# Fitting a nanobody to a DtxR-type helix-turn-helix protein

A surface that mixes lysines, serines and small hydrophobic patches poses a chemical problem: a binder must pair charges, cover nonpolar atoms and replace the hydrogen bonds of displaced water all at once. Here that surface belonged to an HTH dtxR-type domain-containing protein from Eubacteriales.

Target: MELGKSKEDYLKAILILQKKIGNVHSVNVAEYMSVSKASVSVAVKQLRNKGYLVVDESGNLCFSQKGQKLASQVYERYDFLTKLFCQFGVPVEIARKDACLLEHDISNESFERLKCVFA

Starting nanobody: EVQLVESGGGLVQPGGSLRLSCAASGRTDIVDDVGWFRQAPGKGRELVASIELSDGSTYYPDSVEGRFTISRDNAKRMVYLQMNSLRAEDTAVYYCAAQDDDIDDIEDGYWGQGTQVTVSS

Folding the sequences together gives this model.
Amino acid sequence: MELGKSKEDYLKAILILQKKIGNVHSVNVAEYMSVSKASVSVAVKQLRNKGYLVVDESGNLCFSQKGQKLASQVYERYDFLTKLFCQFGVPVEIARKDACLLEHDISNESFERLKCVFA
Amino acid sequence: EVQLVESGGGLVQPGGSLRLSCAASGRTDIVDDVGWFRQAPGKGRELVASIELSDGSTYYPDSVEGRFTISRDNAKRMVYLQMNSLRAEDTAVYYCAAQDDDIDDIEDGYWGQGTQVTVSS
Repeated sequence: MELGKSKEDYLKAILILQKKIGNVHSVNVAEYMSVSKASVSVAVKQLRNKGYLVVDESGNLCFSQKGQKLASQVYERYDFLTKLFCQFGVPVEIARKDACLLEHDISNESFERLKCVFA
Repeated sequence: EVQLVESGGGLVQPGGSLRLSCAASGRTDIVDDVGWFRQAPGKGRELVASIELSDGSTYYPDSVEGRFTISRDNAKRMVYLQMNSLRAEDTAVYYCAAQDDDIDDIEDGYWGQGTQVTVSS
């Protein structure tokens, strides 16, 4: 994990929001993640400085190529683990929470093995 | 399990300067970010500066543009807020707050007790 758990959560949230509403602004992120505007402003600034995000003239949050790649990787882990937990009868809200916790900490080797067995 | 203590507040004349300090203790190795917030009477808390401890990256809102500087001394487990060109509007209780990698919102993190800054003639 190169960027850290919280920053990866922000990238995942932005990706999910892009899929749902297209044009994503900081206020959408704050609402979706239930975090303060201040925290979103800081996180967006940090992600821009590190080369993961670009903000266009209208205030839309857009991924760089590096940002798109990482956000997609985190989302794939999140989505797969959520579905896996649901297959075992875990209620969806708990499955999402646990997937969010596990997606950052599980090794790629373990994740790929899970995909091979349960995909 | 992270404790934060602010110091350096006081009474200062308009145009003056103060330096606030935030001392961290406990499990400080897990802290990723530290921010300074202020709260004036009858108002909500406002972020005035933040710093990422690993690389020193900073953020400032427009309200303090060019007047406040956040800095760190990781070896001493200290974060500082240098406040220059102080105005009456800067009068508030100033708090430091910290977040670790598991926290998405610094406001849900670790908070100090606050230090009063009063800018008055």

The nanobody's acidic CDR3 lay against target Lys5, Ser6, Ser36 and Ser39, while its CDR2 faced the helix carrying target Val42 and Lys50. Numbering is sequential along each chain and follows no antibody scheme. All structures and binding effects were computed, not measured. Each mutant was built on and compared with the template, the best design so far.

## p.Asp55Ser + p.Gly109Ala

These CDR2 and CDR3 mutations were expected to hurt badly. Binder Asp55 had formed a salt bridge with target Lys50, while binder Gly109 had no steady contact. The mutant could not be placed reliably; lost charge pairing was a plausible cause, but neither mutation was tested alone.

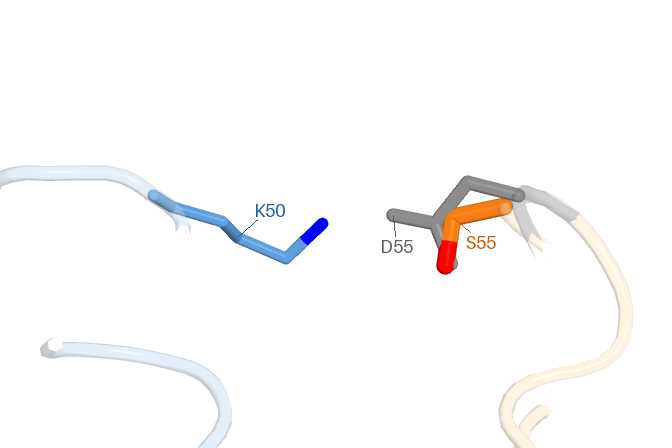
The p.Asp55Ser site, overlaid on the template pose near target Lys50, with the old side chain gray, the new orange and target residues blue. Each close-up shows one of several predicted models, with close polar atoms joined by dashes; only those that persist from model to model count as bonds in the text.

## p.Glu52Leu

Alone, this CDR2 mutation was expected to hurt severely. Binder Glu52 had also paired with target Lys50, and with leucine no convincing complex emerged. A hydrocarbon side chain probably left the lysine's charge poorly compensated.

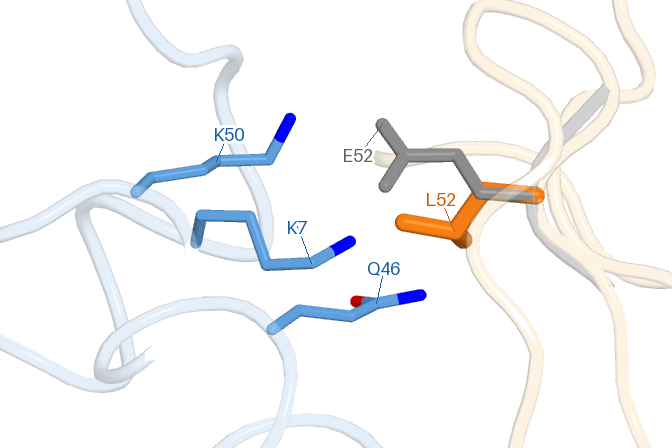
The p.Glu52Leu site, overlaid on the template pose, with target Lys7, Gln46 and Lys50.

## p.Tyr59Pro + p.Asp104Tyr

This pair was expected to hurt greatly. In CDR2, Tyr59 had covered target Ser41, Val42 and Lys45; in CDR3, Asp104 had hydrogen-bonded to target Ser6. Losing an aromatic surface at one position or adding bulk at the other could explain the mutant's uncertain placement.

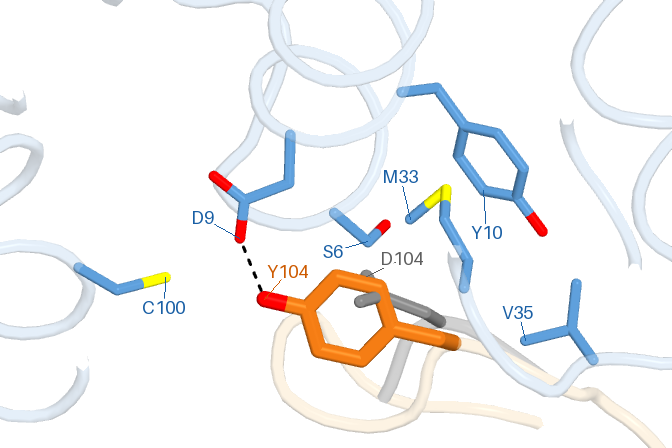
The p.Asp104Tyr site with target Ser6, Asp9, Tyr10 and Met33.

## p.Thr58Ser + p.Asp105Asn

Together these were expected to help, and the mutant became the template. CDR2 position 58 only grazed target Lys45, before and after. In CDR3, Asn105 retained aspartate's hydrogen bonds to target Ser36 and Ser39 and its packing against Val35, so these contacts apparently needed no charge.

Nearby, binder Ile106 gained packing against target Ser39, and binder Glu107 a hydrogen bond to target Ser36. Binder Asp101 lost its contact with target Gly4 and a hydrogen bond to the Lys5 backbone.

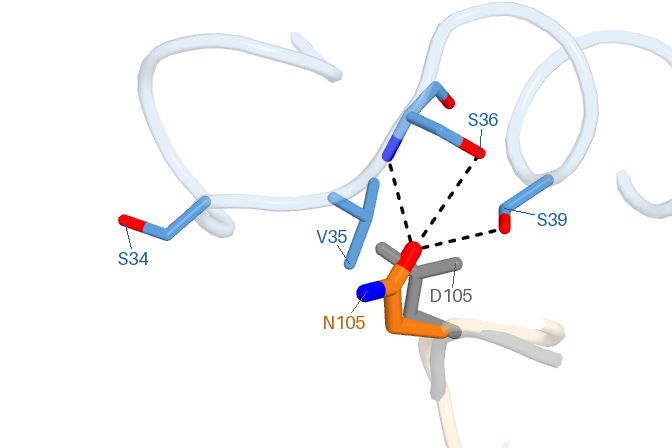
The p.Asp105Asn site with target Val35, Ser36 and Ser39.

## p.Asn105Thr

Threonine here was expected to hurt sharply. Asparagine had bonded to target Ser36 and Ser39, whereas the mutant had no dependable pose. Although polar, threonine is shorter and branches near the backbone, so it probably could not reproduce that geometry.

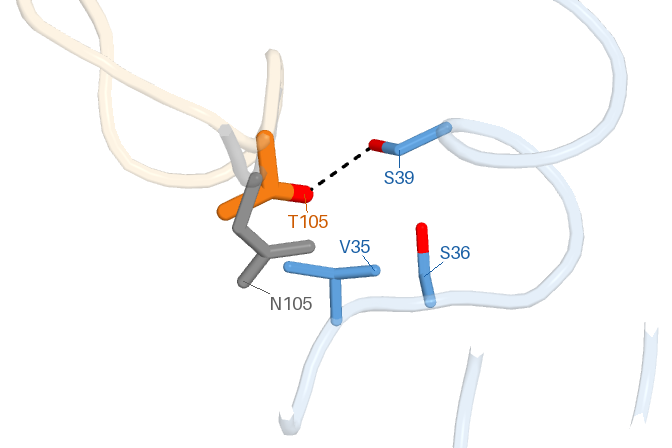
The p.Asn105Thr site with target Val35, Ser36 and Ser39.

## p.Ile103Pro + p.Asn105Asp

This CDR3 pair was expected to hurt badly, leaving the binding mode unresolved. The backbone of binder Ile103 had hydrogen-bonded to target Ser6, and proline restricts the backbone and removes its amide hydrogen. Since the starting nanobody had accommodated Asp105, proline was the likelier cause, though it was not isolated.

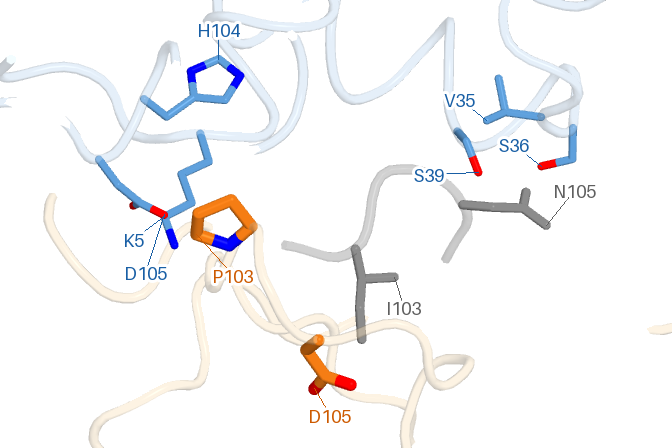
The p.Ile103Pro + p.Asn105Asp sites, overlaid on the template pose, with target Lys5, Ser36 and Ser39.

## p.Tyr59His + p.Glu107Asp

These substitutions were expected to hurt greatly. Binder Tyr59 had rested on the target helix around Val42, and binder Glu107 had bonded to target Ser36 and Ser39. No reliable complex remained, perhaps because a smaller ring covered less surface or a shorter acid fell out of reach.

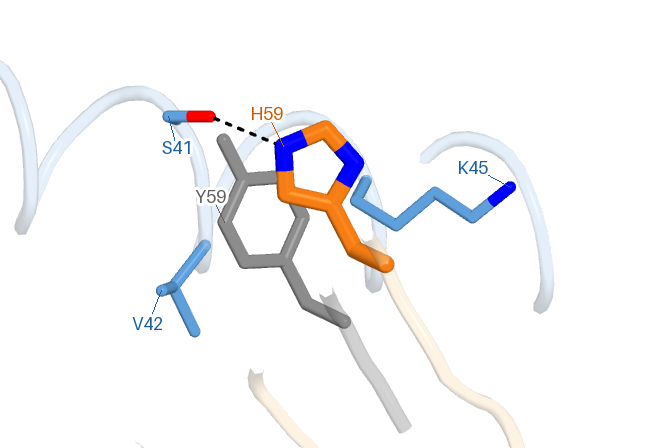
The p.Tyr59His site with target Ser41, Val42 and Lys45.

## p.Gln99Glu + p.Asn105Asp

Turning these CDR3 amides into acids was expected to hurt severely. Binder Gln99 had made no lasting contact, while binder Asn105 had engaged target Ser36 and Ser39. Contacts alone did not explain why the pose became uncertain; repulsion within an already acidic loop may have contributed.

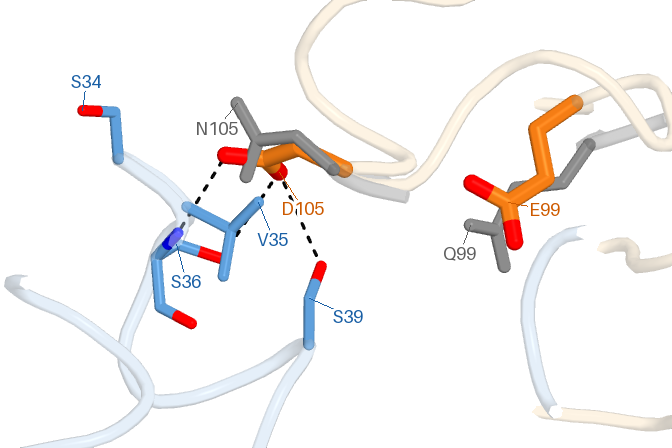
The p.Gln99Glu + p.Asn105Asp sites with target Val35, Ser36 and Ser39.

## p.Asp104Trp + p.Ile106Asn

This CDR3 combination was expected to hurt heavily and gave no trustworthy pose. Binder Asp104 had fitted against target Ser6 and Met33, and binder Ile106 against target Ser39 and Val42. Tryptophan may have been too large, or asparagine too polar to replace isoleucine's packing.

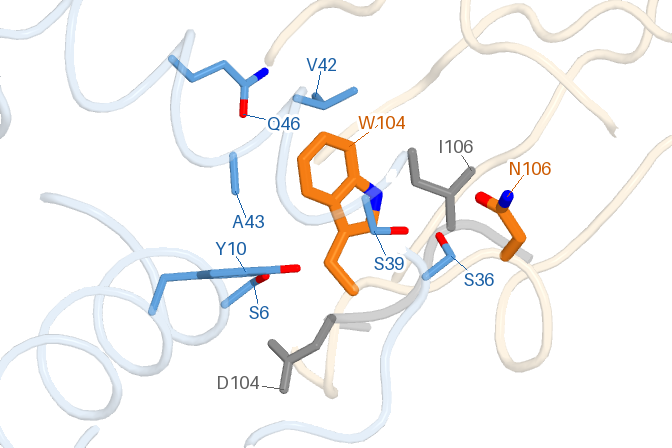
The p.Asp104Trp + p.Ile106Asn sites with target Ser6, Tyr10, Ser39 and Val42.

## p.Ser50Gly + p.Asp104Glu

These mutations were expected to hurt. Glycine removed the contact between CDR2 Ser50 and target Val42. Binder Glu104 reached target Lys5 in a salt bridge, but lost the hydrogen bond to target Ser6 and stayed near the like charge of target Asp9.

Elsewhere, framework Phe37 and Leu47 took over from binder Tyr59 on target Val42, and binder Glu52 paired with target Lys7. The new salt bridges apparently did not repay the losses.

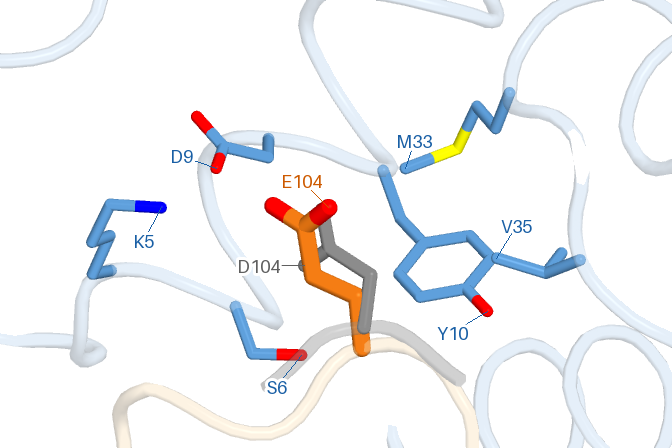
The p.Asp104Glu site with target Lys5, Ser6, Asp9 and Met33.

## p.Glu52Leu + p.Asn105Leu

Leucine at both positions was expected to hurt badly. It could supply neither the salt bridge to target Lys50 nor side-chain hydrogen bonds to target Ser36 and Ser39, which probably explained the lack of a credible complex.

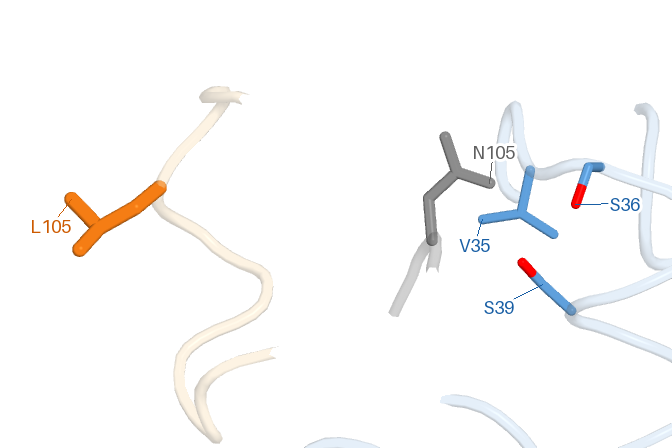
The p.Asn105Leu site, overlaid on the template pose, with target Val35, Ser36 and Ser39.

## p.Glu52Thr + p.Ser58Thr

These CDR2 threonines were expected to hurt greatly. Binder position 52 traded its salt bridge with target Lys50 for a hydrogen bond to target Gln46, while position 58 remained peripheral. As with leucine, the missing charge at 52 was the likely problem.

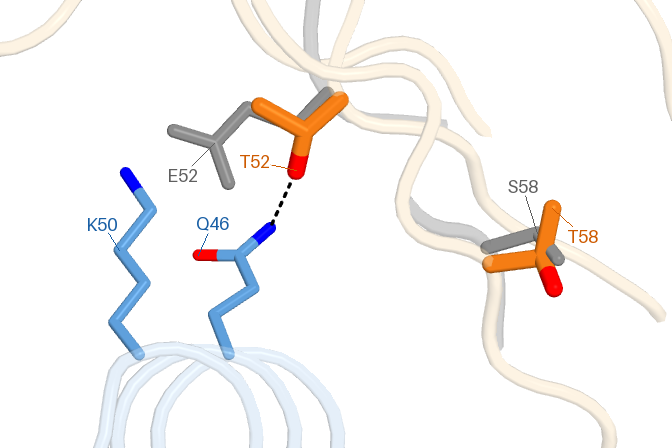
The p.Glu52Thr + p.Ser58Thr sites with target Gln46 and Lys50.

## p.Asp102Thr + p.Asp104Asn

Neutralizing these CDR3 acids was expected to help, and both mutations entered the template. Binder Thr102 gave up a salt bridge with target Lys5. Binder Asn104, however, hydrogen-bonded to target Asp9, kept the bond to target Ser6 and added packing against target Tyr10. An amide can donate a hydrogen bond to a carboxylate that an acid would repel. That plausibly drove the gain, although the mutations were not separated.

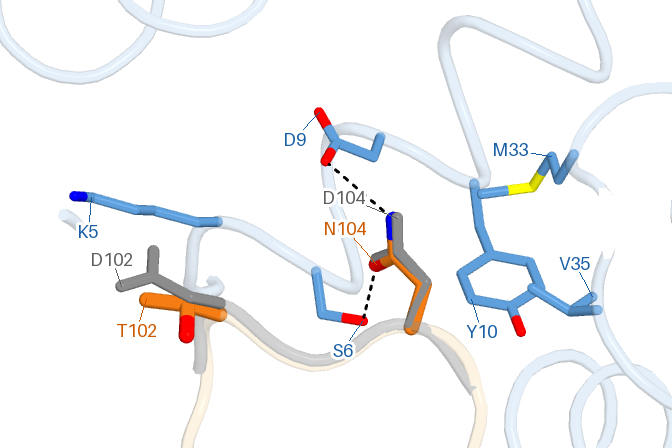
The p.Asp102Thr + p.Asp104Asn sites with target Lys5, Ser6, Asp9 and Tyr10.

## p.Asn105Asp + p.Glu107Asp

Aspartate at both CDR3 positions was expected to hurt. Binder Asp105 still bonded to target Ser39 but no longer to Ser36, and binder Asp107 bonded to neither. Between them, Ile106 lost its packing against target Ser39 and Val42, suggesting that this whole segment had loosened.

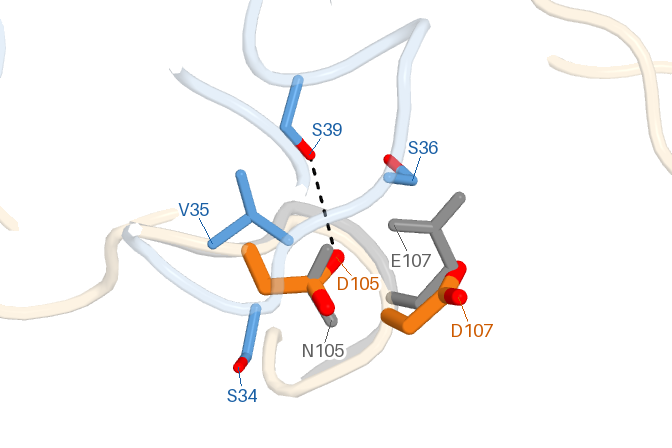
The p.Asn105Asp + p.Glu107Asp sites with target Val35, Ser36 and Ser39.

## p.Ser57Asn + p.Asn105Ile

This pair was expected to hurt severely, with no clear binding mode. CDR2 Ser57 had merely brushed target Asn49. Suspicion therefore fell on binder Ile105, branched like threonine and lacking a polar group for target Ser36 and Ser39.

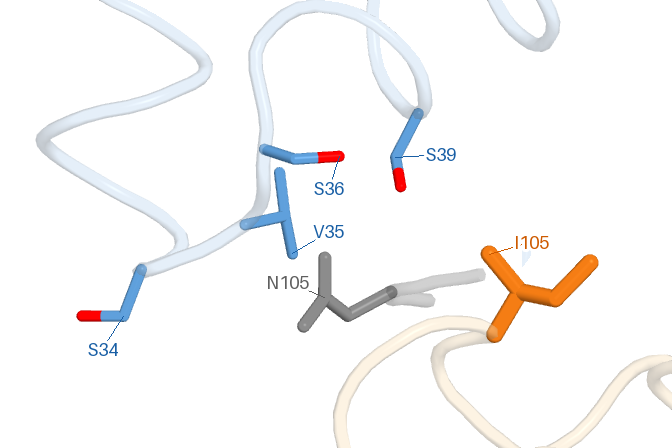
The p.Asn105Ile site, overlaid on the template pose, with target Val35, Ser36 and Ser39.

## p.Asp33Glu + p.Ser50Asn

These mutations were expected to make little difference and were not kept. In CDR1, Glu33 preserved a hydrogen bond to target Gln46 and added a salt bridge with target Lys7. Binder Asn50 lay against target Val42, as serine had. The extra ion pair brought no evident net benefit.

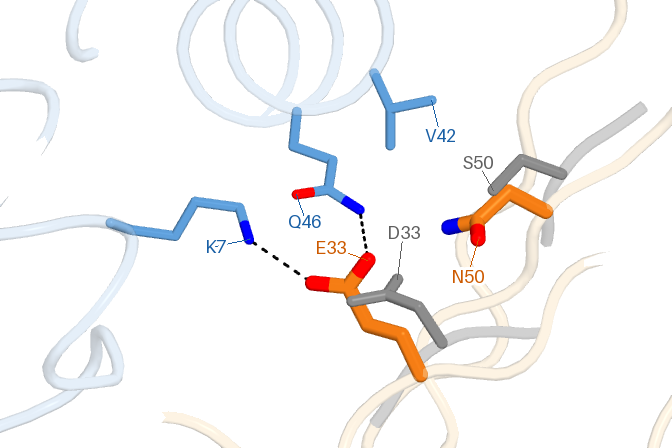
The p.Asp33Glu + p.Ser50Asn sites with target Lys7, Val42 and Gln46.

## p.Ser58Thr

This CDR2 reversion was expected neither to help nor to hurt, so serine stayed. Threonine added a backbone hydrogen bond to target Lys45 without apparent effect. Such indifference suggested that p.Asp105Asn and p.Glu52Thr had driven the earlier results involving position 58.

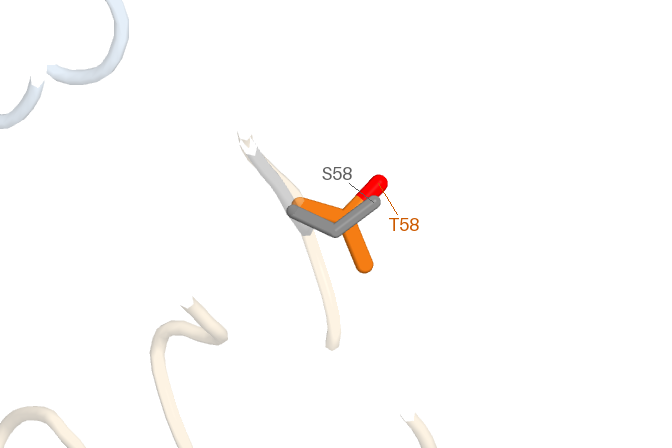
The p.Ser58Thr site, with no target residue near enough to draw.

## p.Asp33Thr

This CDR1 mutation was expected to help and was retained. Threonine kept the hydrogen bond to target Gln46, while neighboring binder Asp32 gained a salt bridge with target Lys7 and binder Thr102 settled against target Lys5. Removing one of two adjacent acids may have let the other orient toward the lysine, a relief that glutamate would not have offered.

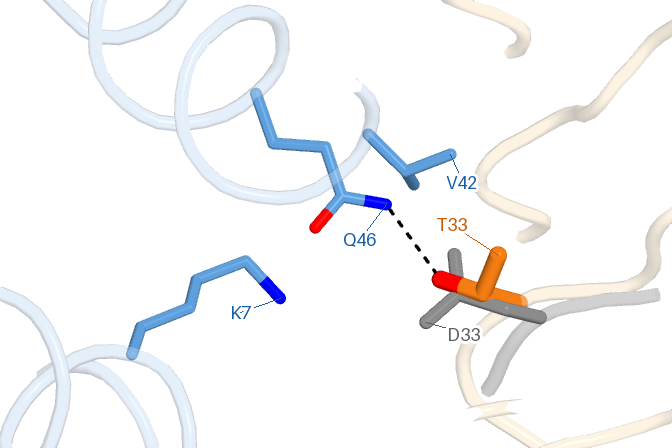
The p.Asp33Thr site with target Lys7, Val42 and Gln46.

## The resulting nanobody

The best design carried p.Asp33Thr + p.Thr58Ser + p.Asp102Thr + p.Asp104Asn + p.Asp105Asn. It was predicted to bind far better than the starting nanobody, with a confidently modelled interface.

Final sequence: EVQLVESGGGLVQPGGSLRLSCAASGRTDIVDTVGWFRQAPGKGRELVASIELSDGSSYYPDSVEGRFTISRDNAKRMVYLQMNSLRAEDTAVYYCAAQDDTINNIEDGYWGQGTQVTVSS

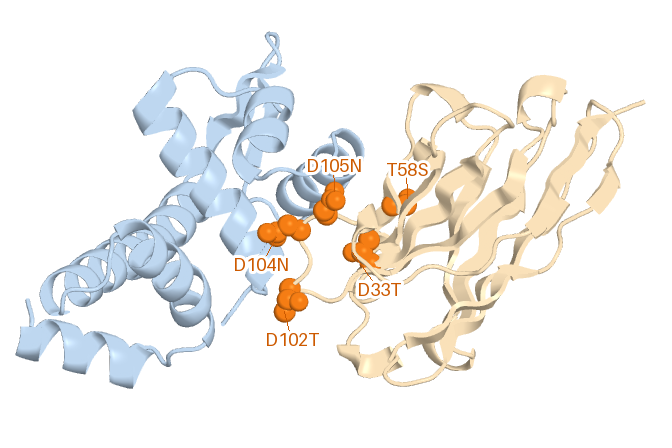
The final complex, with the target pale blue, the binder pale orange and side chains that differ from the start as orange spheres.

## What this target wanted

The predictions favored selectively placed negative charge: binder Glu52 and Asp55 facing target Lys50, and binder Asp32 facing target Lys7. The evidence was strongest for Glu52. Elsewhere they favored neutral polar side chains, namely binder Thr33 at target Gln46, binder Asn104 beside target Asp9, and binder Asn105 at target Ser36 and Ser39. The binder's aromatic Tyr59, aliphatic Ile106 and long, polar Glu107 also seemed worth keeping, though none was varied alone.

The predictions argued against removing the charge at binder position 52 and against branched, hydrophobic or acidic residues at 105. Less directly, they disfavored bulk or negative charge at 104 and proline at 103. Despite the target's lysines, hydrogen-bond geometry appeared to matter more than the binder's overall acidity.